The binder covers a largely helical surface of the DUF2732 domain-containing protein from Providencia, where aromatic and aliphatic side chains lie among serines and charged residues. It is a minibinder of 94 residues in four helices.

Target sequence: MKNKETKNISIGFGIATNERDFAAMTISAIRNDERKSLFDMFSSRLDAIACKAIKEKMAYDQIHQLLIGESEHFSNLAAELDHV

Starting binder sequence: SLKELLLMAKVFAEIAANAFGILAAQNPNADEEEQERIIRLAFLIGLQALKLALESGEPATKEQGQEIFNKFKGFSLEEVKEESEKVKEEMLSQ

Folding the sequences together gives this model.
């Protein structure tokens, strides 16, 4: 029950308290044509990570850091839009 | 807007990372084929969570995330690849 299974998918990073605010902001703002772009961007970025990890035979710690780094990458791109 | 899209992608990248961490911990001695399966499975779980959130208008709950994880965790490498392409085709053909 603690941290081992289902309850850790979204909680382990302190996201639980922000989930509703993030959801209201993100989903209410997404249009149909933007849904395709989001899905395409997300799938393309993760596919690139998977291909790289497999080709380079990366250790598990490296793969985990790449995925976390991808989350930070999206955050940084979002922040850059505020400066334009 | 693009900013909201990027913040949404951030959340689902974190879901994929969490799924990967769980799968890796459960399979510490995986050979190369199993490692590829785990990597692509974590990717599929993130895609499915995003698809569900876009269809429902709300982010996946913890219970829904567990359901997605449990549904796909036993898929073979070929099944994971097929399902990933199917989800992409479904979402991009709308």
């Amino acid at each position: 029950m603690k941290n081992k299974e289902t309850k850790n998918i979204s909680i382990g990073f302190g996201i639980a308290t922000n989930e509703r605010d993030f959801a209201a902001m993100t989903i209410s703002a997404i249009r149909n044509d933007e849904r395709k772009s989001l899905f395409d961007m997300f799938s393309s970025r993760l596919d690139a990570i998977a291909c790289k990890a497999i080709k380079e035979k990366m250790a598990y710690d490296q793969i985990h850091q790449l995925l976390i780094g991808e989350s930070e990458h999206f955050s940084n791109l979002a922040a850059e839009l505020d400066h334009v | 807007s693009l900013k909201e899209l990027l913040l949404m992608a951030k959340v689902f990248a974190e879901i994929a990372a969490n799924a990967f961490g769980i799968l890796a911990a459960q399979n510490p001695n995986a050979d190369e084929e199993e490692q590829e399966r785990i990597i692509r499975l974590a990717f599929l779980i993130g895609l499915q969570a995003l698809k569900l959130a876009l269809e429902s208008g709300e982010p996946a709950t913890k219970e829904q995330g567990q359901e997605i994880f449990n549904k796909f965790k036993g898929f073979s490498l070929e099944e994971v690849k097929e399902e990933s392409e199917k989800v992409k085709e479904e979402m991009l053909s709308q």

At the start, binder helix 1 runs along target residues including Leu67, Ser71 and Phe74, helix 2 meets target Phe39, Phe42 and Leu46, and helix 4 also reaches target Phe39. All structures and binding effects described here are predictions, and none has been measured. Each trial makes one or more mutations in the template, the best binder so far, and is compared with it.

What happens when Leu50Met puts a more flexible hydrophobic side chain in helix 2?

Result: The variant is expected to bind about as well as the template, which stays unchanged. Methionine keeps the leucine's contacts with target Phe39 and Phe42 and also reaches target Leu38. Either side chain seems to suit this oily patch.

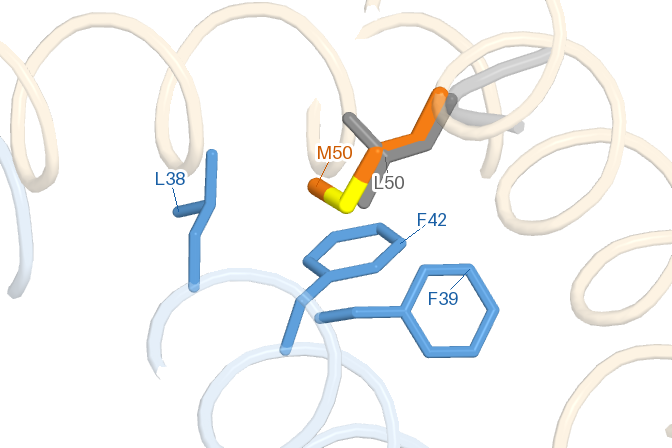
Leu50Met beside target Leu38, Phe39 and Phe42, with the old side chain gray, the new one orange and the target's residues blue. The close-ups each come from a single predicted structure, whose polar contacts are dashed; the text follows the consensus of the predictions, so the two can differ.

How does the binder fare with Ala17Thr/Leu47Lys, which adds polar groups to helices 1 and 2?

Result: Predicted binding is about the same, and neither mutation is kept. Binder Thr17 touches target His64 and hydrogen-bonds to the backbone of target Leu67. Binder Lys47 gives up target Phe39 and Phe42 for a salt bridge with target Asp47, while backbone hydrogen bonds to target Glu34 and Ser71 disappear elsewhere. Gains and losses may cancel.

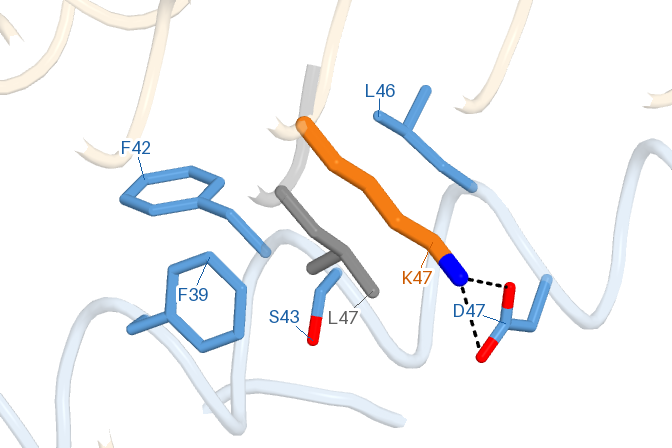
Leu47Lys with target Phe39, Phe42, Ser43, Leu46 and Asp47.

What does Phe43Val do, exchanging an aromatic ring in helix 2 for a short, branched side chain?

Result: This design is expected to be a much stronger binder, and it becomes the template. Both side chains touch target Leu46. Elsewhere, binder Ala17 gains target Ile68 and binder Ser1 loses its backbone hydrogen bond to target Glu34. These changes hardly explain so large an effect, but one inference is that valine lets the helices settle together where the ring crowds them.

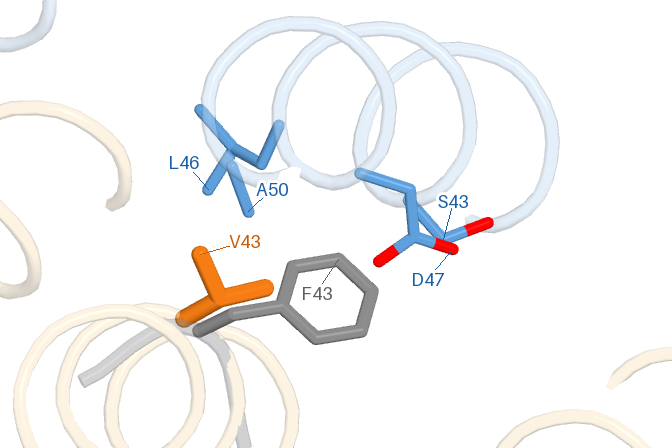
Phe43Val with target Ser43, Leu46, Asp47 and Ala50.

In helix 4, what comes of the ring introduced by Met91Phe?

Result: An equally good binder is expected, so methionine stays. Phenylalanine still rests on target Phe39 and adds target Arg35, but the wider contact brings no evident benefit.

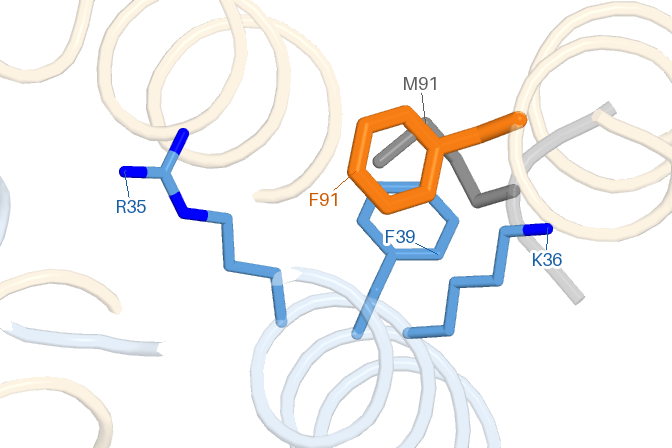
Met91Phe beside target Arg35, Lys36 and Phe39.

What if Ala13Ser/Leu47Trp adds a hydroxyl to helix 1 and a large ring system to helix 2?

Result: The variant is expected to be a weaker binder and is set aside. Binder Ser13 keeps target Ser71 but exchanges target Phe74 for Glu70. Binder Trp47 retains the leucine's partners and extends to target Leu46 and Asp47. Burying a hydroxyl may be costly, or tryptophan may be too bulky; this trial cannot separate the two.

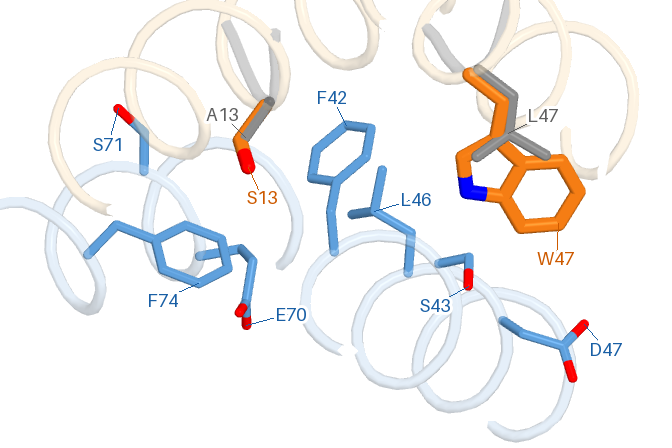
Ala13Ser/Leu47Trp with target Phe42, Ser43, Leu46, Asp47, Glu70, Ser71 and Phe74.

Glu4Asp/Ala17Ser shortens an acidic side chain and adds a hydroxyl, both in helix 1. What follows?

Result: A stronger binder is expected, and both mutations enter the template. Binder Ser17 keeps the alanine's backbone hydrogen bond to target His64 and its contacts with target Leu67 and Ile68, and adds a side-chain hydrogen bond to that histidine. Binder position 4 moves from target Thr26 to Ile27. The whole binder also shifts, bringing its Ala9 against target Phe42 and its Phe12 against target Leu46, while some other contacts lapse. The new hydrogen bond is a plausible contributor, though neither mutation is tested alone.

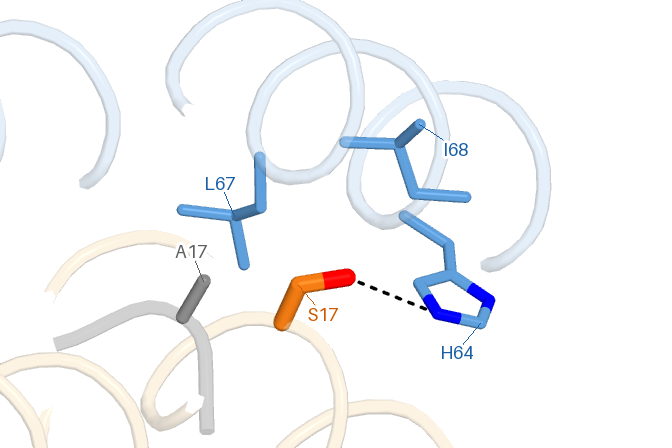
Ala17Ser with target His64, Leu67 and Ile68.

What is the effect of Phe12Ala, which cuts a ring in helix 1 back to a methyl group?

Result: The design is expected to be a far stronger binder and takes over as the template. Alanine keeps target Phe42 and lets go of target Leu46. Along the same helix, binder Leu5 gains target Glu34, binder Ala9 gains target Leu38 and binder Lys10 gains target Phe74, although contacts with target Phe22, Ile27 and Ala53 are lost. As at binder position 43, removing a ring beside target Leu46 may allow a closer fit.

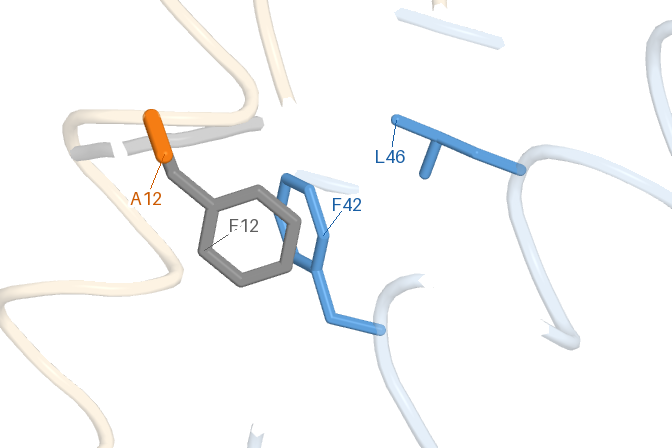
Phe12Ala beside target Phe42 and Leu46.

How does helix 1 respond when Leu6Gly removes a side chain altogether?

Result: Little change in binding is expected, and the template keeps leucine. That leucine lies against target Leu77 and Ala78, whereas glycine only grazes target Phe74 and Ala78. Glycine also tends to destabilize helices, so the tolerance suggests that this side chain contributes little.

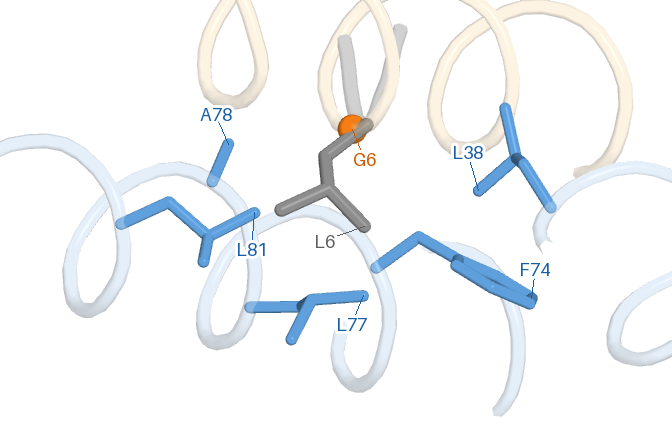
Leu6Gly with target Leu38, Phe74, Leu77, Ala78 and Leu81.

Next door, what does Leu5Asn do by substituting a polar amide of similar size?

Result: It is expected to be a comparable binder and is not carried forward. Asparagine touches target Leu38 in place of Glu34 and Arg35, and binder Leu54 also loses target Arg35. This position apparently does not require a hydrophobic residue.

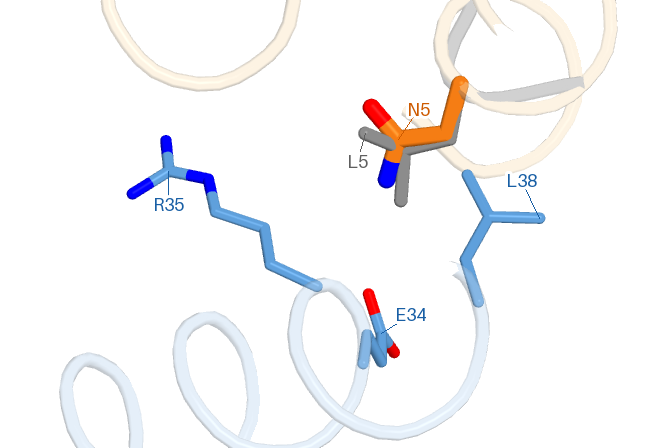
Leu5Asn beside target Glu34, Arg35 and Leu38.

What happens when Lys3Tyr trades a positive charge for a ring near the start of helix 1?

Result: Predicted affinity holds roughly level, leaving the template as it is. The lysine's salt bridge to target Asp82 gives way to a tyrosine contact with target Ala78. Salt bridges exposed to water are often worth little, which could account for the even exchange.

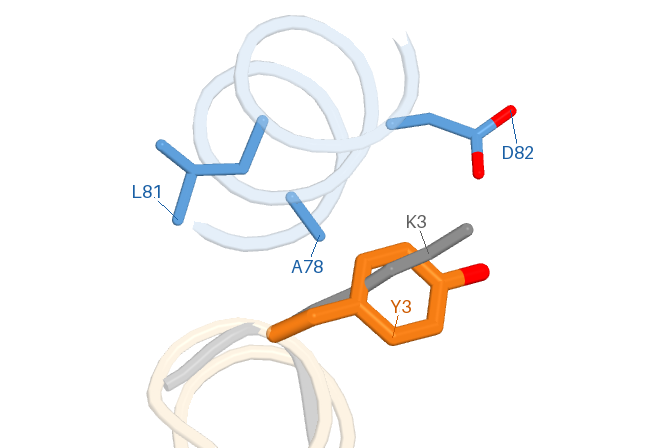
Lys3Tyr with target Ala78, Leu81 and Asp82.

How does Met91Phe in helix 4 fare now that helix 1 has changed?

Result: Again the variant is expected to be neither a stronger nor a weaker binder, and it is not adopted. This time both side chains contact only target Phe39, which seems to accept a flexible chain as readily as another ring.

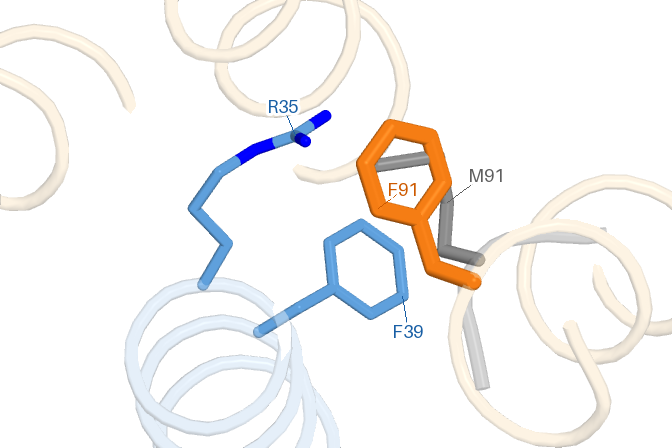
Met91Phe with target Arg35 and Phe39.

What about a ring one residue farther along, with Leu92Phe?

Result: Binding is expected to be similar, so leucine remains. Its contacts with target Lys36, Phe39 and Asp40 are replaced by a backbone hydrogen bond to that lysine. Binder Val87 picks up target Phe39 and binder Gln94 forms a backbone hydrogen bond to target Asn32, perhaps compensating.

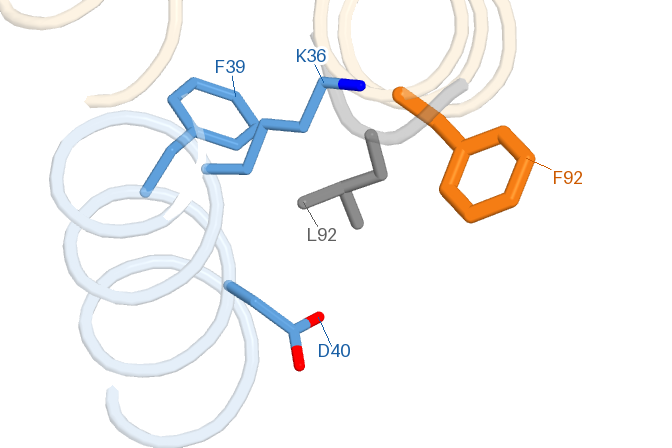
Leu92Phe beside target Lys36, Phe39 and Asp40.

In the middle of helix 1, what follows when Glu14Thr replaces an acid with a shorter, neutral side chain?

Result: The design is expected to match the template, which is retained. Glutamate only brushes target Ser71, while threonine hydrogen-bonds to it, and binder Leu92 gains a backbone hydrogen bond to target Lys36. Such bonds replace bonds to water, so their net value may be small.

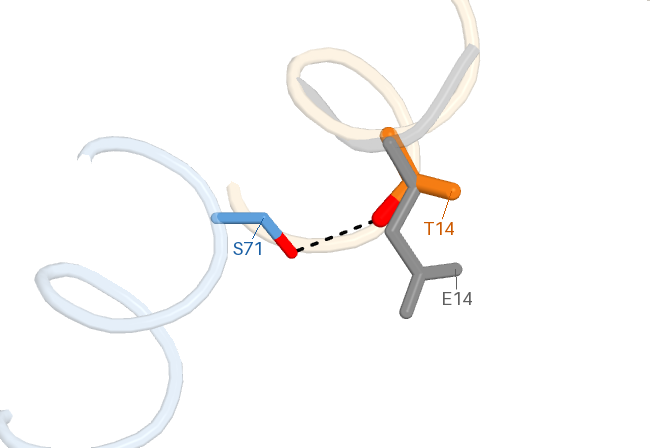
Glu14Thr with target Ser71.

What does Leu92Met change by placing an unbranched chain near the end of helix 4?

Result: No appreciable difference in binding is predicted, and the mutation is dropped. Methionine stays against target Lys36 and Asp40 but loses target Phe39. Together with Leu92Phe, this suggests that the position need not reach that ring.

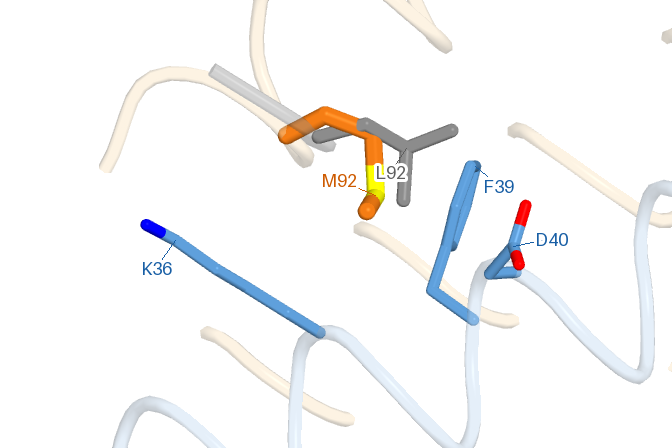
Leu92Met with target Lys36, Phe39 and Asp40.

Ala13Gln/Phe20Leu enlarges one side chain in helix 1 and shrinks another. How does the pair fare?

Result: A weaker binder is expected, and the template stands. Binder Gln13 keeps target Glu70 and Ser71 and hydrogen-bonds to the backbone of target Leu67. However, binder Leu20 no longer reaches target Tyr60, and binder Lys10 loses its hold on target Ser71 and Phe74. Glutamine may push the helix away, or the lost aromatic contact may matter. Both pairs that replace binder Ala13 fare worse, which casts suspicion on that position without isolating it.

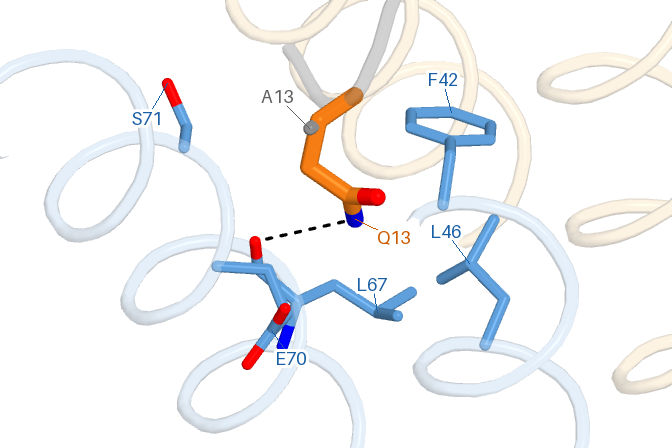
Ala13Gln with target Phe42, Leu46, Leu67, Glu70 and Ser71.

At the tip of helix 1, what comes of the added bulk of Leu2Phe?

Result: The variant is expected to bind much like the template and is not kept. Phenylalanine retains target Leu81 and adds target Glu34 and Leu38. Binder Leu6 gains target Phe74, while binder Lys10 loses some contact with target Ser71. There seems to be room for a ring here, but no need for one.

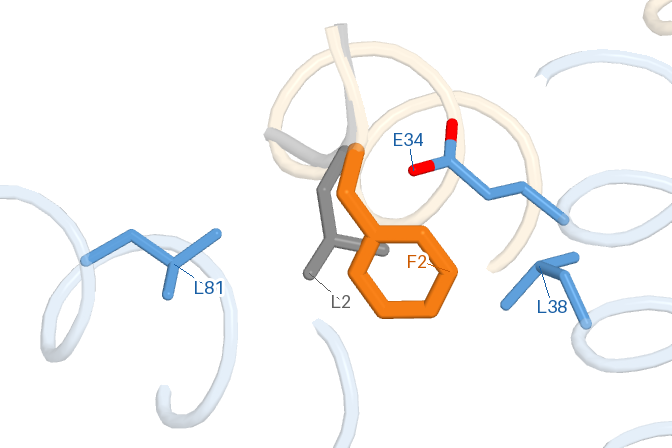
Leu2Phe beside target Glu34, Leu38 and Leu81.

What does Leu47Lys do in helix 2 when it is made alone?

Result: Predicted binding stays about level, and leucine is retained. Lysine loses target Phe42, keeps target Phe39, hydrogen-bonds to target Ser43 and forms a salt bridge with target Asp47. Binder Lys88 loses its own bridge to that aspartate, so one lysine may simply be standing in for another.

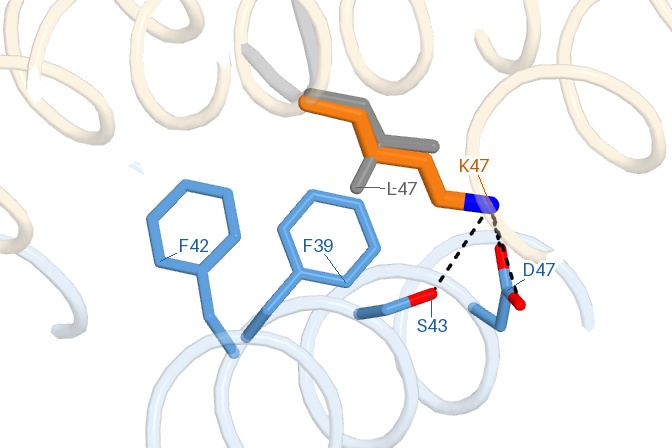
Leu47Lys with target Phe39, Phe42, Ser43 and Asp47.

What if Arg40Leu turns a charged residue in helix 2 into a hydrophobic one?

Result: An equivalent binder is expected, and the template is unchanged. Both residues lean on target Ile54, suggesting that the hydrocarbon part of arginine already supplies what leucine offers.

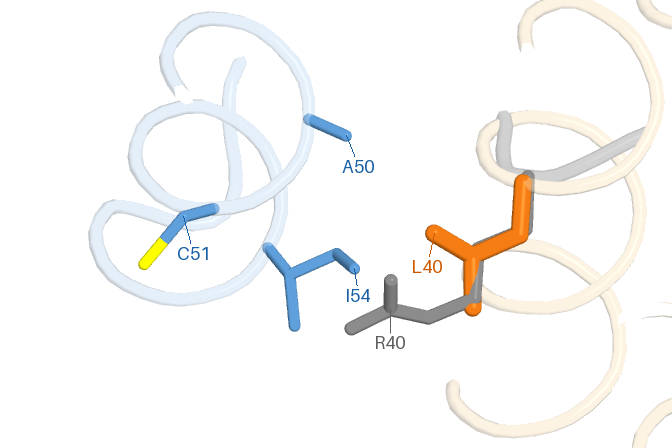
Arg40Leu beside target Ala50, Cys51 and Ile54.

The best design overall carries Glu4Asp/Phe12Ala/Ala17Ser/Phe43Val. It is expected to be a much stronger binder than the starting design, and its interface is modelled with confidence.

Final binder sequence: SLKDLLLMAKVAAEIASNAFGILAAQNPNADEEEQERIIRLAVLIGLQALKLALESGEPATKEQGQEIFNKFKGFSLEEVKEESEKVKEEMLSQ

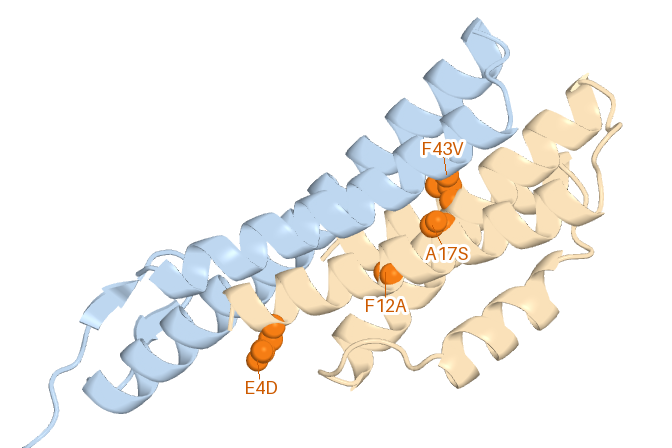
The whole final complex, with the target pale blue, the binder pale orange and the side chains that differ from the start as orange spheres.

For this target, the predictions most clearly favor small side chains facing its Phe42 and Leu46: alanine at binder position 12 and valine at 43. They also favor serine at binder position 17, hydrogen-bonded to target His64, though that benefit is seen only together with Glu4Asp.

Larger residues carry the surrounding interface. Binder Leu47, Leu50, Leu54 and Met91 gather around target Phe39, with methionine tolerated at binder position 50, phenylalanine at 91 and lysine at 47. Binder Phe20 covers target Tyr60, Ile63, His64 and Leu67, while binder Lys10 and Ala13 sit against target Ser71. Binder positions 2, 3, 5, 6, 14, 40 and 92 accept the mutations tried with little predicted effect.

The predictions argue against phenylalanine at binder positions 12 and 43, and against enlarging binder Ala13 together with either Leu47Trp or Phe20Leu. Overall, they favor a close, uncrowded fit between helices over extra contacts for their own sake.